# Fitting an antibody to a heavy-metal-associated domain

How do you grip a surface where small greasy patches lie among polar and charged side chains, beside an acidic loop? Any polar group a binder covers loses its water and needs a new partner. That was the problem posed by this heavy-metal-associated domain-containing protein from Flavobacteriaceae. All the structures and outcomes here were computed, and none was measured.

The target: MKNISLNIPDMQSAHCQMRVKNAIQDIDGISIDKVEPGTVSFTVANEQSQVLAIHAIEQAGYTVNPSDNQDTANDAPACCTTK

The starting antibody Fv: VH: QVQLVQSGAEVKKPGSSVKVSCKASGGTLYKDIISWVRQAPGQGLEWMGWIISKYDATNYAQKFQGRVIITADESSNTAYMELNSLKSEDTAVYYCAKLQYEEDPDTGTHTPTALAIWGQGTMVTVSS VL: DIVLTQTPLSLPVSLGDQASISCRSSQSLLGSNGKNSLHWYLQKPGQSPKLLIYKVSNLESGVPDRFSGSGSGTDFTLKISRVEAEDLGVYFCSQLTASVISTFGAGTKLELK

The predicted pose of the binder on its target:
């Protein structure tokens, strides 16, 4: 078991947090520990589940990992631009 | 529109290996999940595994673990499935398929749904 | 492992008949998002499977509205209101987990009497 924390700058609103949670919560071997603005923390059973979670988040339209680029807010899904 | 074109039919002896290719056109497979599914003559469909080329990440069905190797080459936009230690019961048509994503009309985000784009299939016959 | 059981395995029909195919899952297919990951494919002889319906009831582009899907949890149904010759073939239900693991039903052959 491995504890993972992902930085997702575009995930700020409650709606964006819920969409990211929904993208990964049913993946086998994942247990979500915390979702908060800009960060999701979860425990994974293996590396494949970790990679699949990152993939699912990116396919939902969010950028994973730290970015110094504050302008990525222009690329955020519509649900995240109002909060 | 993405199309998947697979390599041609193969005849193999027991104990040998086969490597089937799946080339994408009309789009890249780099960020997508490509699955491999087989169908023995007159039988149903059996999932073998998937790959995400961007992360070099694979997941294999337990039945094939240790015998199947799924790879991809970004430069040629091609995925591969290699099945080792072939047996007569491995005689089947082998398909590659791409996971479909649907756009949520409220948010514009994409979520996975079903295997919607399939290659034409590759017949692999294992006989002595 | 999730097992999908289709009934009937063979469905003889006359053109113009209604047809109904059942798919039962060994486990609920209802995800945390409230959606069921149950799909239907049609495979004609010598062809790859073609996606017909995804997530229970959504018709893939180009699929006639005489096709419909329903169900939730463990019990799902595909219906054809008026069978046409182009509808003949083998129908598979399929599920896809959030880990992108697919399983398939054994198939239902829709064929002329």
């Amino acid at each position: 078991m491995k504890n993972i924390s992902l930085n997702i700058p575009d995930m700020q609103s409650a709606h964006c947090q819920m969409r990211v949670k929904n993208a990964i919560q049913d993946i086998d071997g994942i247990s979500i520990d915390k979702v908060e603005p800009g960060t999701v923390s979860f425990t994974v059973a293996n590396e494949q589940s970790q990679v699949l979670a990152i993939h699912a988040i990116e396919q939902a339209g969010y950028t994973v990992n730290p970015s110094d680029n504050q302008d990525t807010a222009n690329d955020a899904p519509a649900c995240c631009t109002t909060k | 529109q993405v199309q998947l074109v697979q390599s041609g039919a193969e005849v193999k002896k027991p104990g040998s290996s086969v490597k089937v290719s799946c080339k994408a056109s009309g789009g890249t497979l780099y960020k997508d999940i490509i699955s491999w599914v087989r169908q023995a003559p007159g039988q149903g469909l059996e999932w073998m595994g998937w790959i995400i080329s961007k992360y070099d990440a694979t997941n294999y069905a337990q039945k094939f673990q240790g015998r199947v190797i799924i790879t991809a080459d970004e430069s040629s936009n091609t995925a591969y499935m290699e099945l080792n230690s072939l047996k007569s019961e491995d005689t089947a048509v082998y398909y590659c398929a791409k996971l479909q994503y649907e756009e949520d009309p409220d948010t514009g985000t994409h979520t996975p749904t079903a295997l919607a784009i399939w290659g034409q299939g590759t017949m692999v016959t294992v006989s002595s | 492992d999730i097992v999908l059981t289709q009934t009937p395995l063979s469905l003889p029909v006359s053109l113009g008949d209604q047809a109904s195919i059942s798919c039962r899952s060994s486990q609920s297919l209802l995800g945390s998002n409230g959606k069921n990951s149950l799909h239907w494919y049609l495979q004609k002889p010598g062809q790859s499977p073609k996606l017909l319906i995804y997530k229970v009831s959504n018709l893939e582009s180009g699929v006639p509205d005489r096709f419909s899907g329903s169900g939730s949890g463990t019990d799902f149904t595909l219906k054809i209101s008026r069978v046409e010759a182009e509808d003949l073939g083998v129908y598979f239900c399929s599920q896809l987990t959030a880990s992108v693991i697919s399983t398939f039903g054994a198939g239902t052959k829709l064929e002329l009497k």

Numbering runs sequentially along each chain. Binder residues carry VH or VL, and the others belong to the target.

## 1. VH Y101K

VH Y101K was likely a setback. In CDR-H3, VH Tyr101 had hydrogen-bonded to His55 and rested against Gln59, both on a target helix. Lysine kept only the Gln59 contact, so the missing hydrogen bond was a plausible cause. We kept tyrosine.

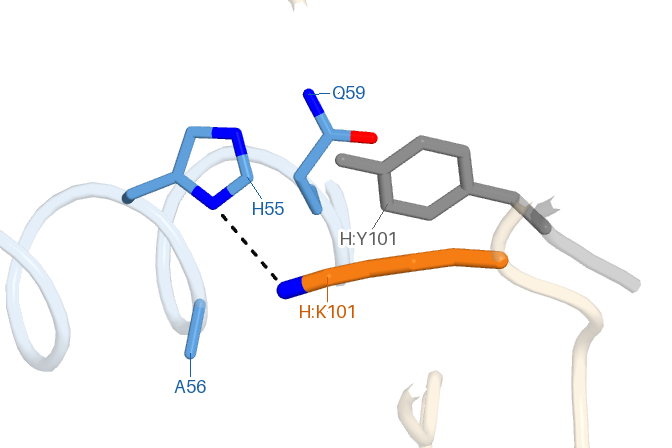
VH Y101K near His55, Ala56 and Gln59, with the old side chain gray, the new one orange and target residues blue. Throughout, dashed lines are the polar contacts of just the one model drawn; the text goes by what most predictions agree on, which may be fewer bonds.

## 2. VH G108L

The VH G108L mutant showed a predicted gain in affinity. This CDR-H3 glycine had made no lasting contact. Leucine lay against His15 and Met18, while its backbone hydrogen-bonded to Asn22. Elsewhere, VH His110 gained a hydrogen bond to the Gln59 backbone, and VL Ser99 engaged Asp28 more fully. Covering the nonpolar methionine probably helped, and this became the running best.

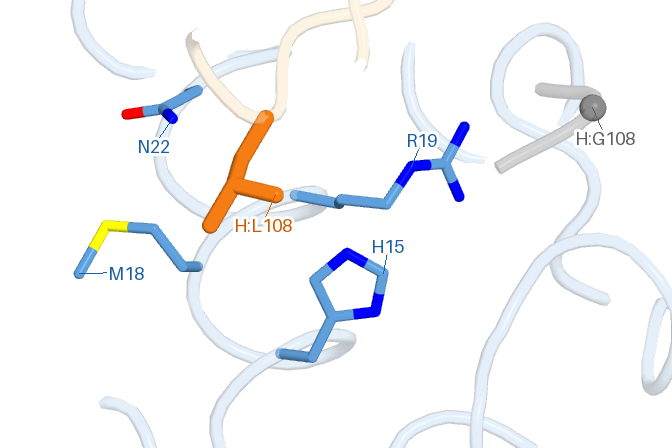
VH G108L near His15, Met18, Arg19 and Asn22, with the old binder laid onto the new pose.

## 3. VH I33L, Y101F and T109I

With VH I33L, Y101F and T109I, the modelled complex weakened greatly. VH Leu33, in CDR-H1, only grazed His55, where isoleucine had packed. VH Phe101 lay against His55, Ala56 and Gln59 but had no hydroxyl for the hydrogen bond. VH Ile109 touched Asn22 as threonine had, yet both neighbouring backbone bonds to Asn22 disappeared. We could not blame any one mutation, and kept none.

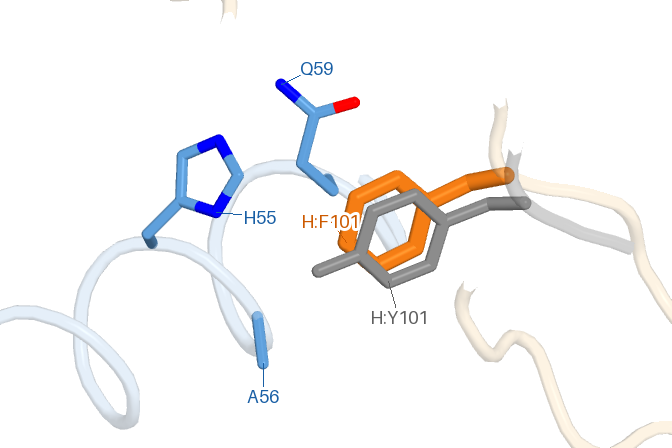
VH Y101F beside His55, Ala56 and Gln59.

## 4. VL G31L

VL G31L was predicted to leave binding about unchanged. In CDR-L1, leucine settled against Asp26, which glycine had hardly reached. However, VL Ser99 lost some of its hold on Asp28, and VH Tyr101 some on His55. Gains and losses may have cancelled, and the running best stood.

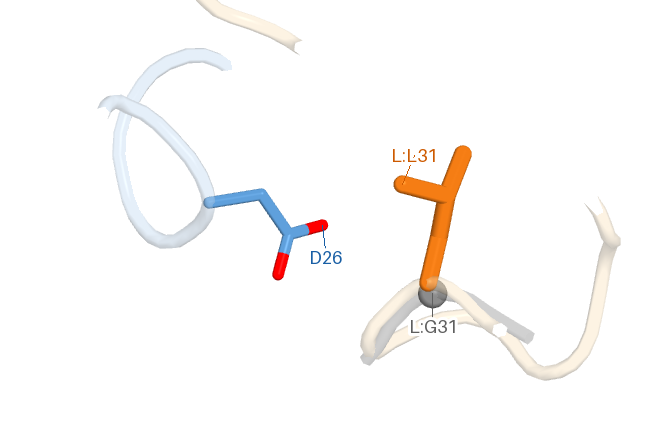
VL G31L beside Asp26.

## 5. VH Y101H

For VH Y101H, the predicted verdict was an impaired binder. Histidine kept the Gln59 contact but lost both the packing and the hydrogen bond with His55. Although it is aromatic and polar, it presumably lacked tyrosine's reach. Tyrosine stayed.

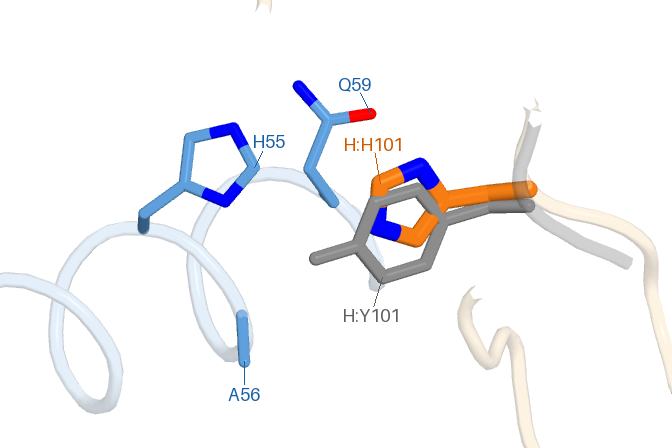
VH Y101H beside His55, Ala56 and Gln59.

## 6. VL S99R

In the VL S99R mutant, computed binding was weaker than in the running best. This CDR-L3 serine had hydrogen-bonded to both the backbone and side chain of Asp28. Arginine traded those bonds for a salt bridge, and VL Ala98 lost touch with Asp26. A flexible, exposed ion pair may have been worth less than serine's close fit, so we kept serine.

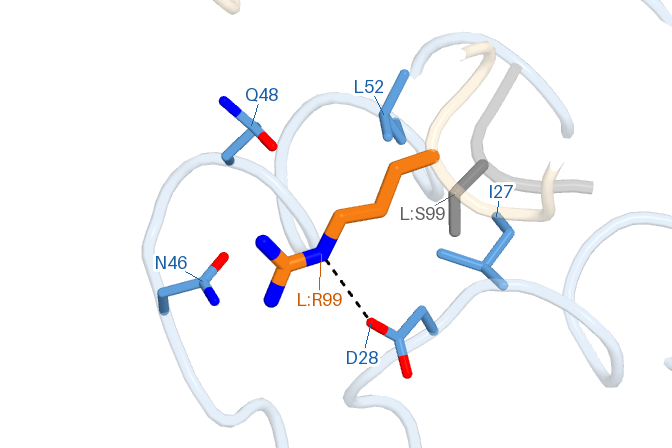
VL S99R with Asp28 and nearby Ile27, Asn46, Gln48 and Leu52.

## 7. VH T107R, L108Y and T109R

Together, VH T107R, L108Y and T109R were likely a step backward. VH Tyr108 and VH Arg109 preserved their predecessors' contacts, but the backbone bond from VH position 107 moved from Asn22 to Arg19. VL Ser32 also lost its Gln25 contact and its backbone bond to Asp26. Two new positive charges near Arg19 might have been unwelcome, though their effect was not isolated. All three were dropped.

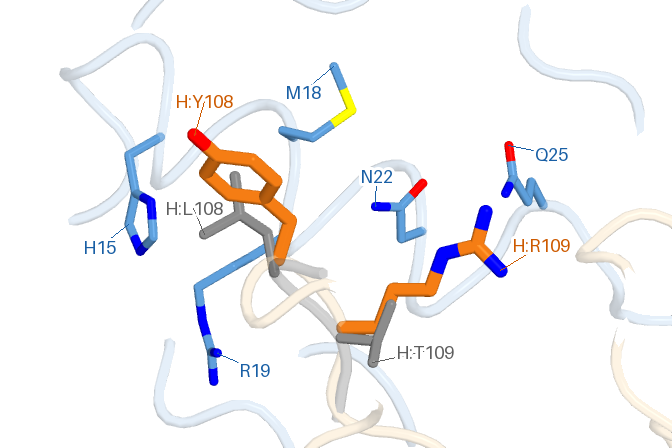
VH L108Y and T109R near His15, Met18, Arg19, Asn22 and Gln25.

## 8. VL S32T

The VL S32T mutant showed essentially no change in predicted affinity. Threonine retained serine's contact with Gln25 and both hydrogen bonds to Asp26, adding some packing against that aspartate. The shared hydroxyl apparently sufficed, and serine stayed.

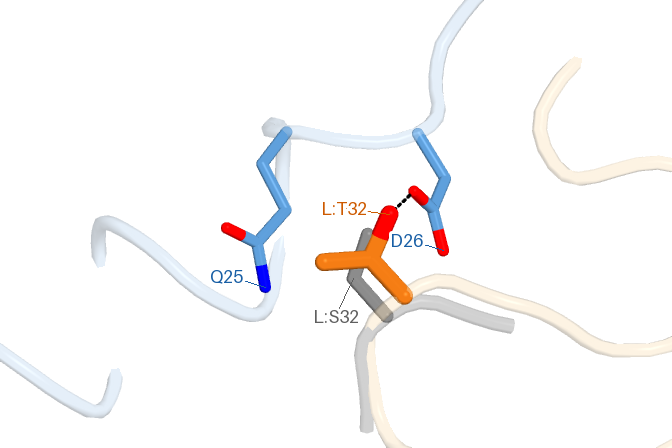
VL S32T beside Gln25 and Asp26.

## 9. VL A98F

With VL A98F, the modelled complex held about as well as before. Phenylalanine touched Asp26 and Ile27, just as alanine had, while VL Ser99 stopped packing against Asp28. The large ring found no new partner, and we left it behind.

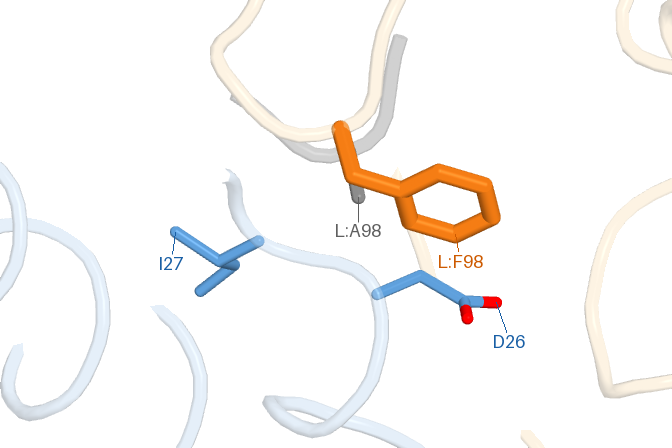
VL A98F beside Asp26 and Ile27.

## 10. VL I101R

VL I101R was predicted to strengthen binding. Both side chains at this CDR-L3 position merely brushed Asp28, and VH Tyr101 lost its packing against His55, so the contacts did not explain the gain. Longer-range attraction to the acidic loop was one possibility. This became the running best.

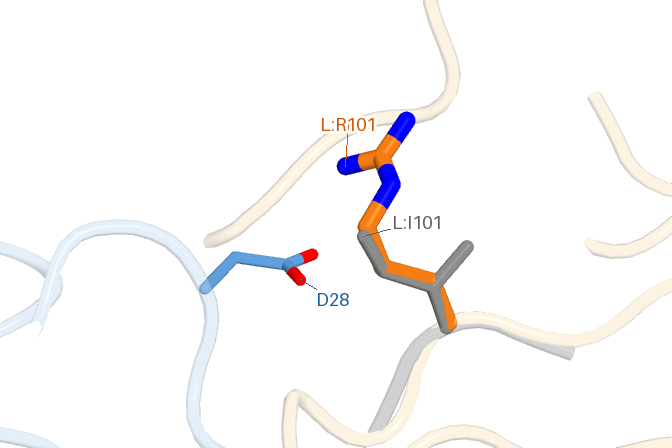
VL I101R near Asp28.

## 11. VH E103D, VH T109S and VL V100M

For VH E103D, VH T109S and VL V100M, the predicted verdict was an equivalent binder. VH Asp103 preserved the salt bridge to Arg19, and VH Ser109 the contact with Asn22. VL Met100 skimmed Ile27 and Leu52, where valine had no steady contact. Other contacts came and went, and the running best stood.

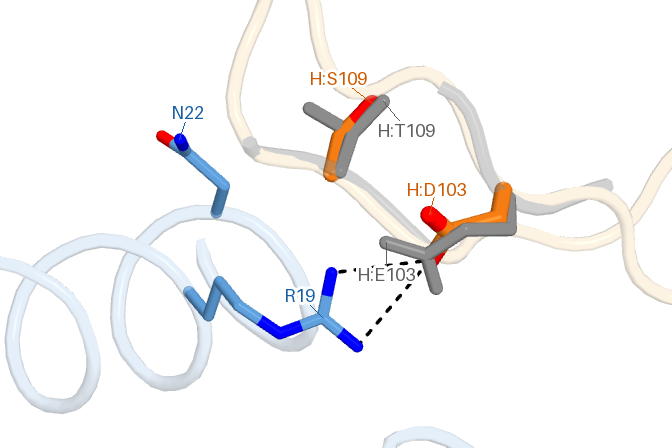
VH T109S and E103D beside Arg19 and Asn22.

## 12. VH L108G

In the VH L108G mutant, computed binding was weaker than in the running best. Returning to glycine gave up the packing against His15 and Met18. The backbone bonds from VH positions 107 and 108 to Asn22 vanished too, while glycine bonded to Arg19 instead. This suggested that leucine helped seat the loop, and we retained it.

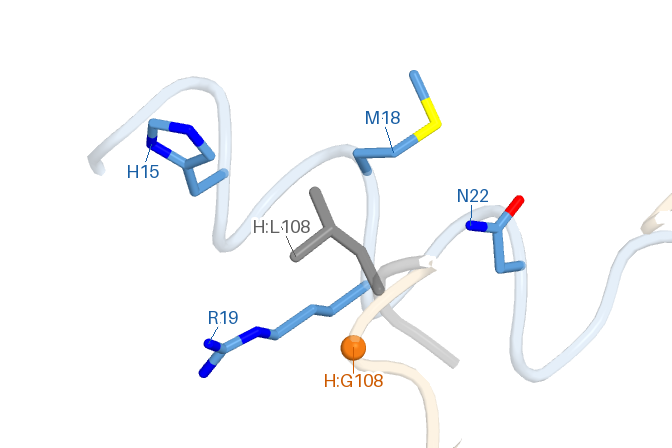
VH L108G near His15, Met18, Arg19 and Asn22.

## 13. VH Y55R, VH Y101V and VL G31V

VH Y55R, VH Y101V and VL G31V were likely a major setback. In CDR-H2, VH Tyr55 had covered Val51 and Ile54 and hydrogen-bonded to Glu58. Arginine made a salt bridge there but abandoned Ile54. VH Val101 lost the His55 bond and scarcely reached Gln59, while VL Val31, like glycine, only grazed Asp26. CDR-H3 also lost its Met18 contact and its backbone bonds to Asn22. Removing both tyrosines was a plausible cause, and we kept none of these mutations.

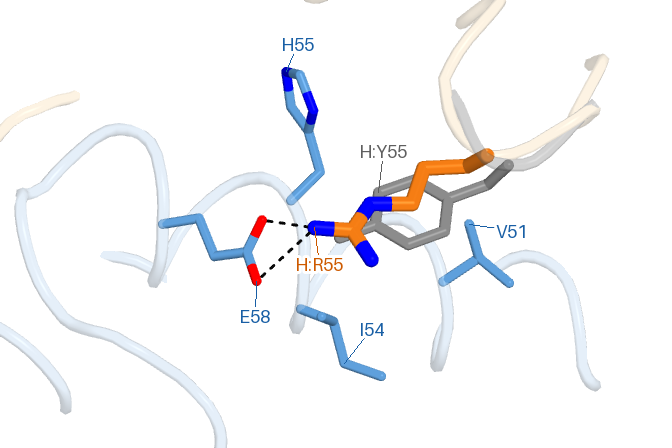
VH Y55R beside Val51, Ile54, His55 and Glu58.

## 14. VH L108P, VL A98G and VL R101T

The mutant with VH L108P, VL A98G and VL R101T showed little change in predicted affinity. Proline touched the helix only lightly, the backbone bonds to Asn22 and the hydrogen bonds to Gln59 were lost, and VL Thr101 made no steady contact. Meanwhile, VL Gly98 traded alanine's packing for backbone hydrogen bonds to Asp28, and VL Val100 reached Leu52. Gains in VL may have offset losses in VH. The running best stood.

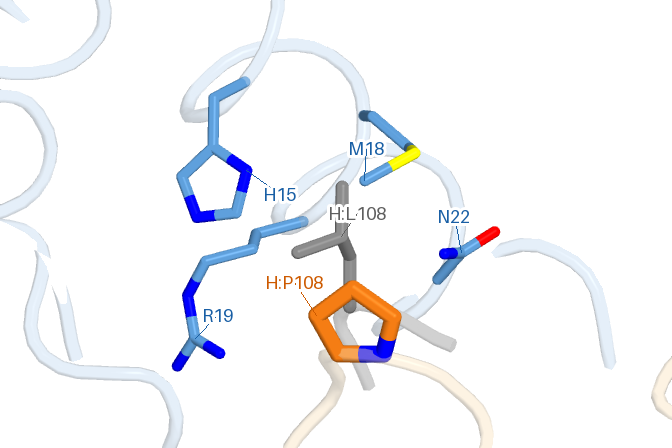
VH L108P near His15, Met18, Arg19 and Asn22.

## 15. VH T109S, VL G31L and VL A98G

With VH T109S, VL G31L and VL A98G, the modelled complex strengthened. VH Ser109 eased away from Asn22, VL Leu31 met Asp26, and VH Trp50 gained contact with Gln48. VL Gly98 again exchanged packing on Asp26 and Ile27 for a backbone-to-backbone bond with Asp28, perhaps because glycine allowed a closer approach. Each mutation had appeared earlier in a neutral mutant, so none could take sole credit. All three were kept.

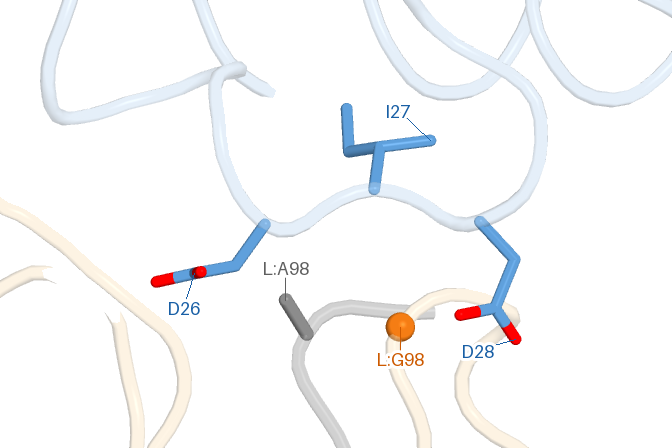
VL A98G beside Asp26, Ile27 and Asp28.

## What this target wants

The best design overall carried VH G108L and T109S with VL G31L, A98G and I101R. It was predicted to bind far better than the start, with a confidently modelled interface.

Its sequence: VH: QVQLVQSGAEVKKPGSSVKVSCKASGGTLYKDIISWVRQAPGQGLEWMGWIISKYDATNYAQKFQGRVIITADESSNTAYMELNSLKSEDTAVYYCAKLQYEEDPDTLSHTPTALAIWGQGTMVTVSS VL: DIVLTQTPLSLPVSLGDQASISCRSSQSLLLSNGKNSLHWYLQKPGQSPKLLIYKVSNLESGVPDRFSGSGSGTDFTLKISRVEAEDLGVYFCSQLTGSVRSTFGAGTKLELK

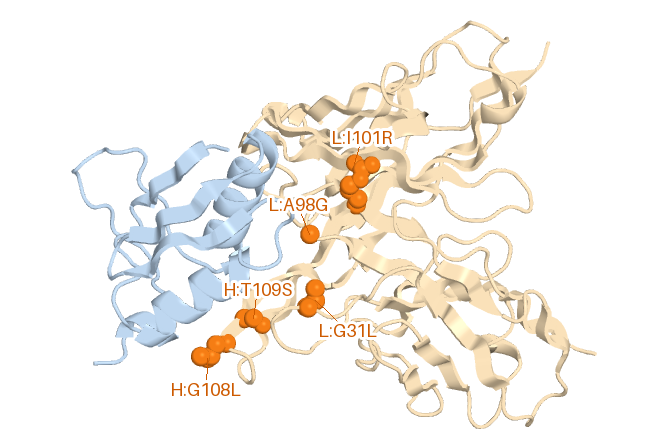
The whole final complex, with the target pale blue, the binder pale orange and side chains that differ from the start as orange spheres.

On the helix bearing His55, the predictions favored tyrosine at VH 101, since every replacement lost its hydrogen bond and fared worse, alone or in combination. VH Tyr55 offered a similar pairing of ring and hydroxyl to Val51, Ile54 and Glu58. VH Ile33, Trp50 and Ile52 supplied further packing, and VH Lys54 a salt bridge, though none was tested alone.

On the helix bearing Met18, they favored leucine over glycine at VH 108, with backbone bonds to Asn22. Either acid at VH 103 could pair with Arg19. At the acidic loop, they favored small hydroxyl side chains at VL 32 and 99 and arginine nearby at VL 101, with glycine at VL 98 and leucine at VL 31 as part of a combination.

The changes to avoid, by these predictions, were removing the interface tyrosines, loading the tip of CDR-H3 with bulky, positive residues, and giving up well-placed hydrogen bonds for a salt bridge.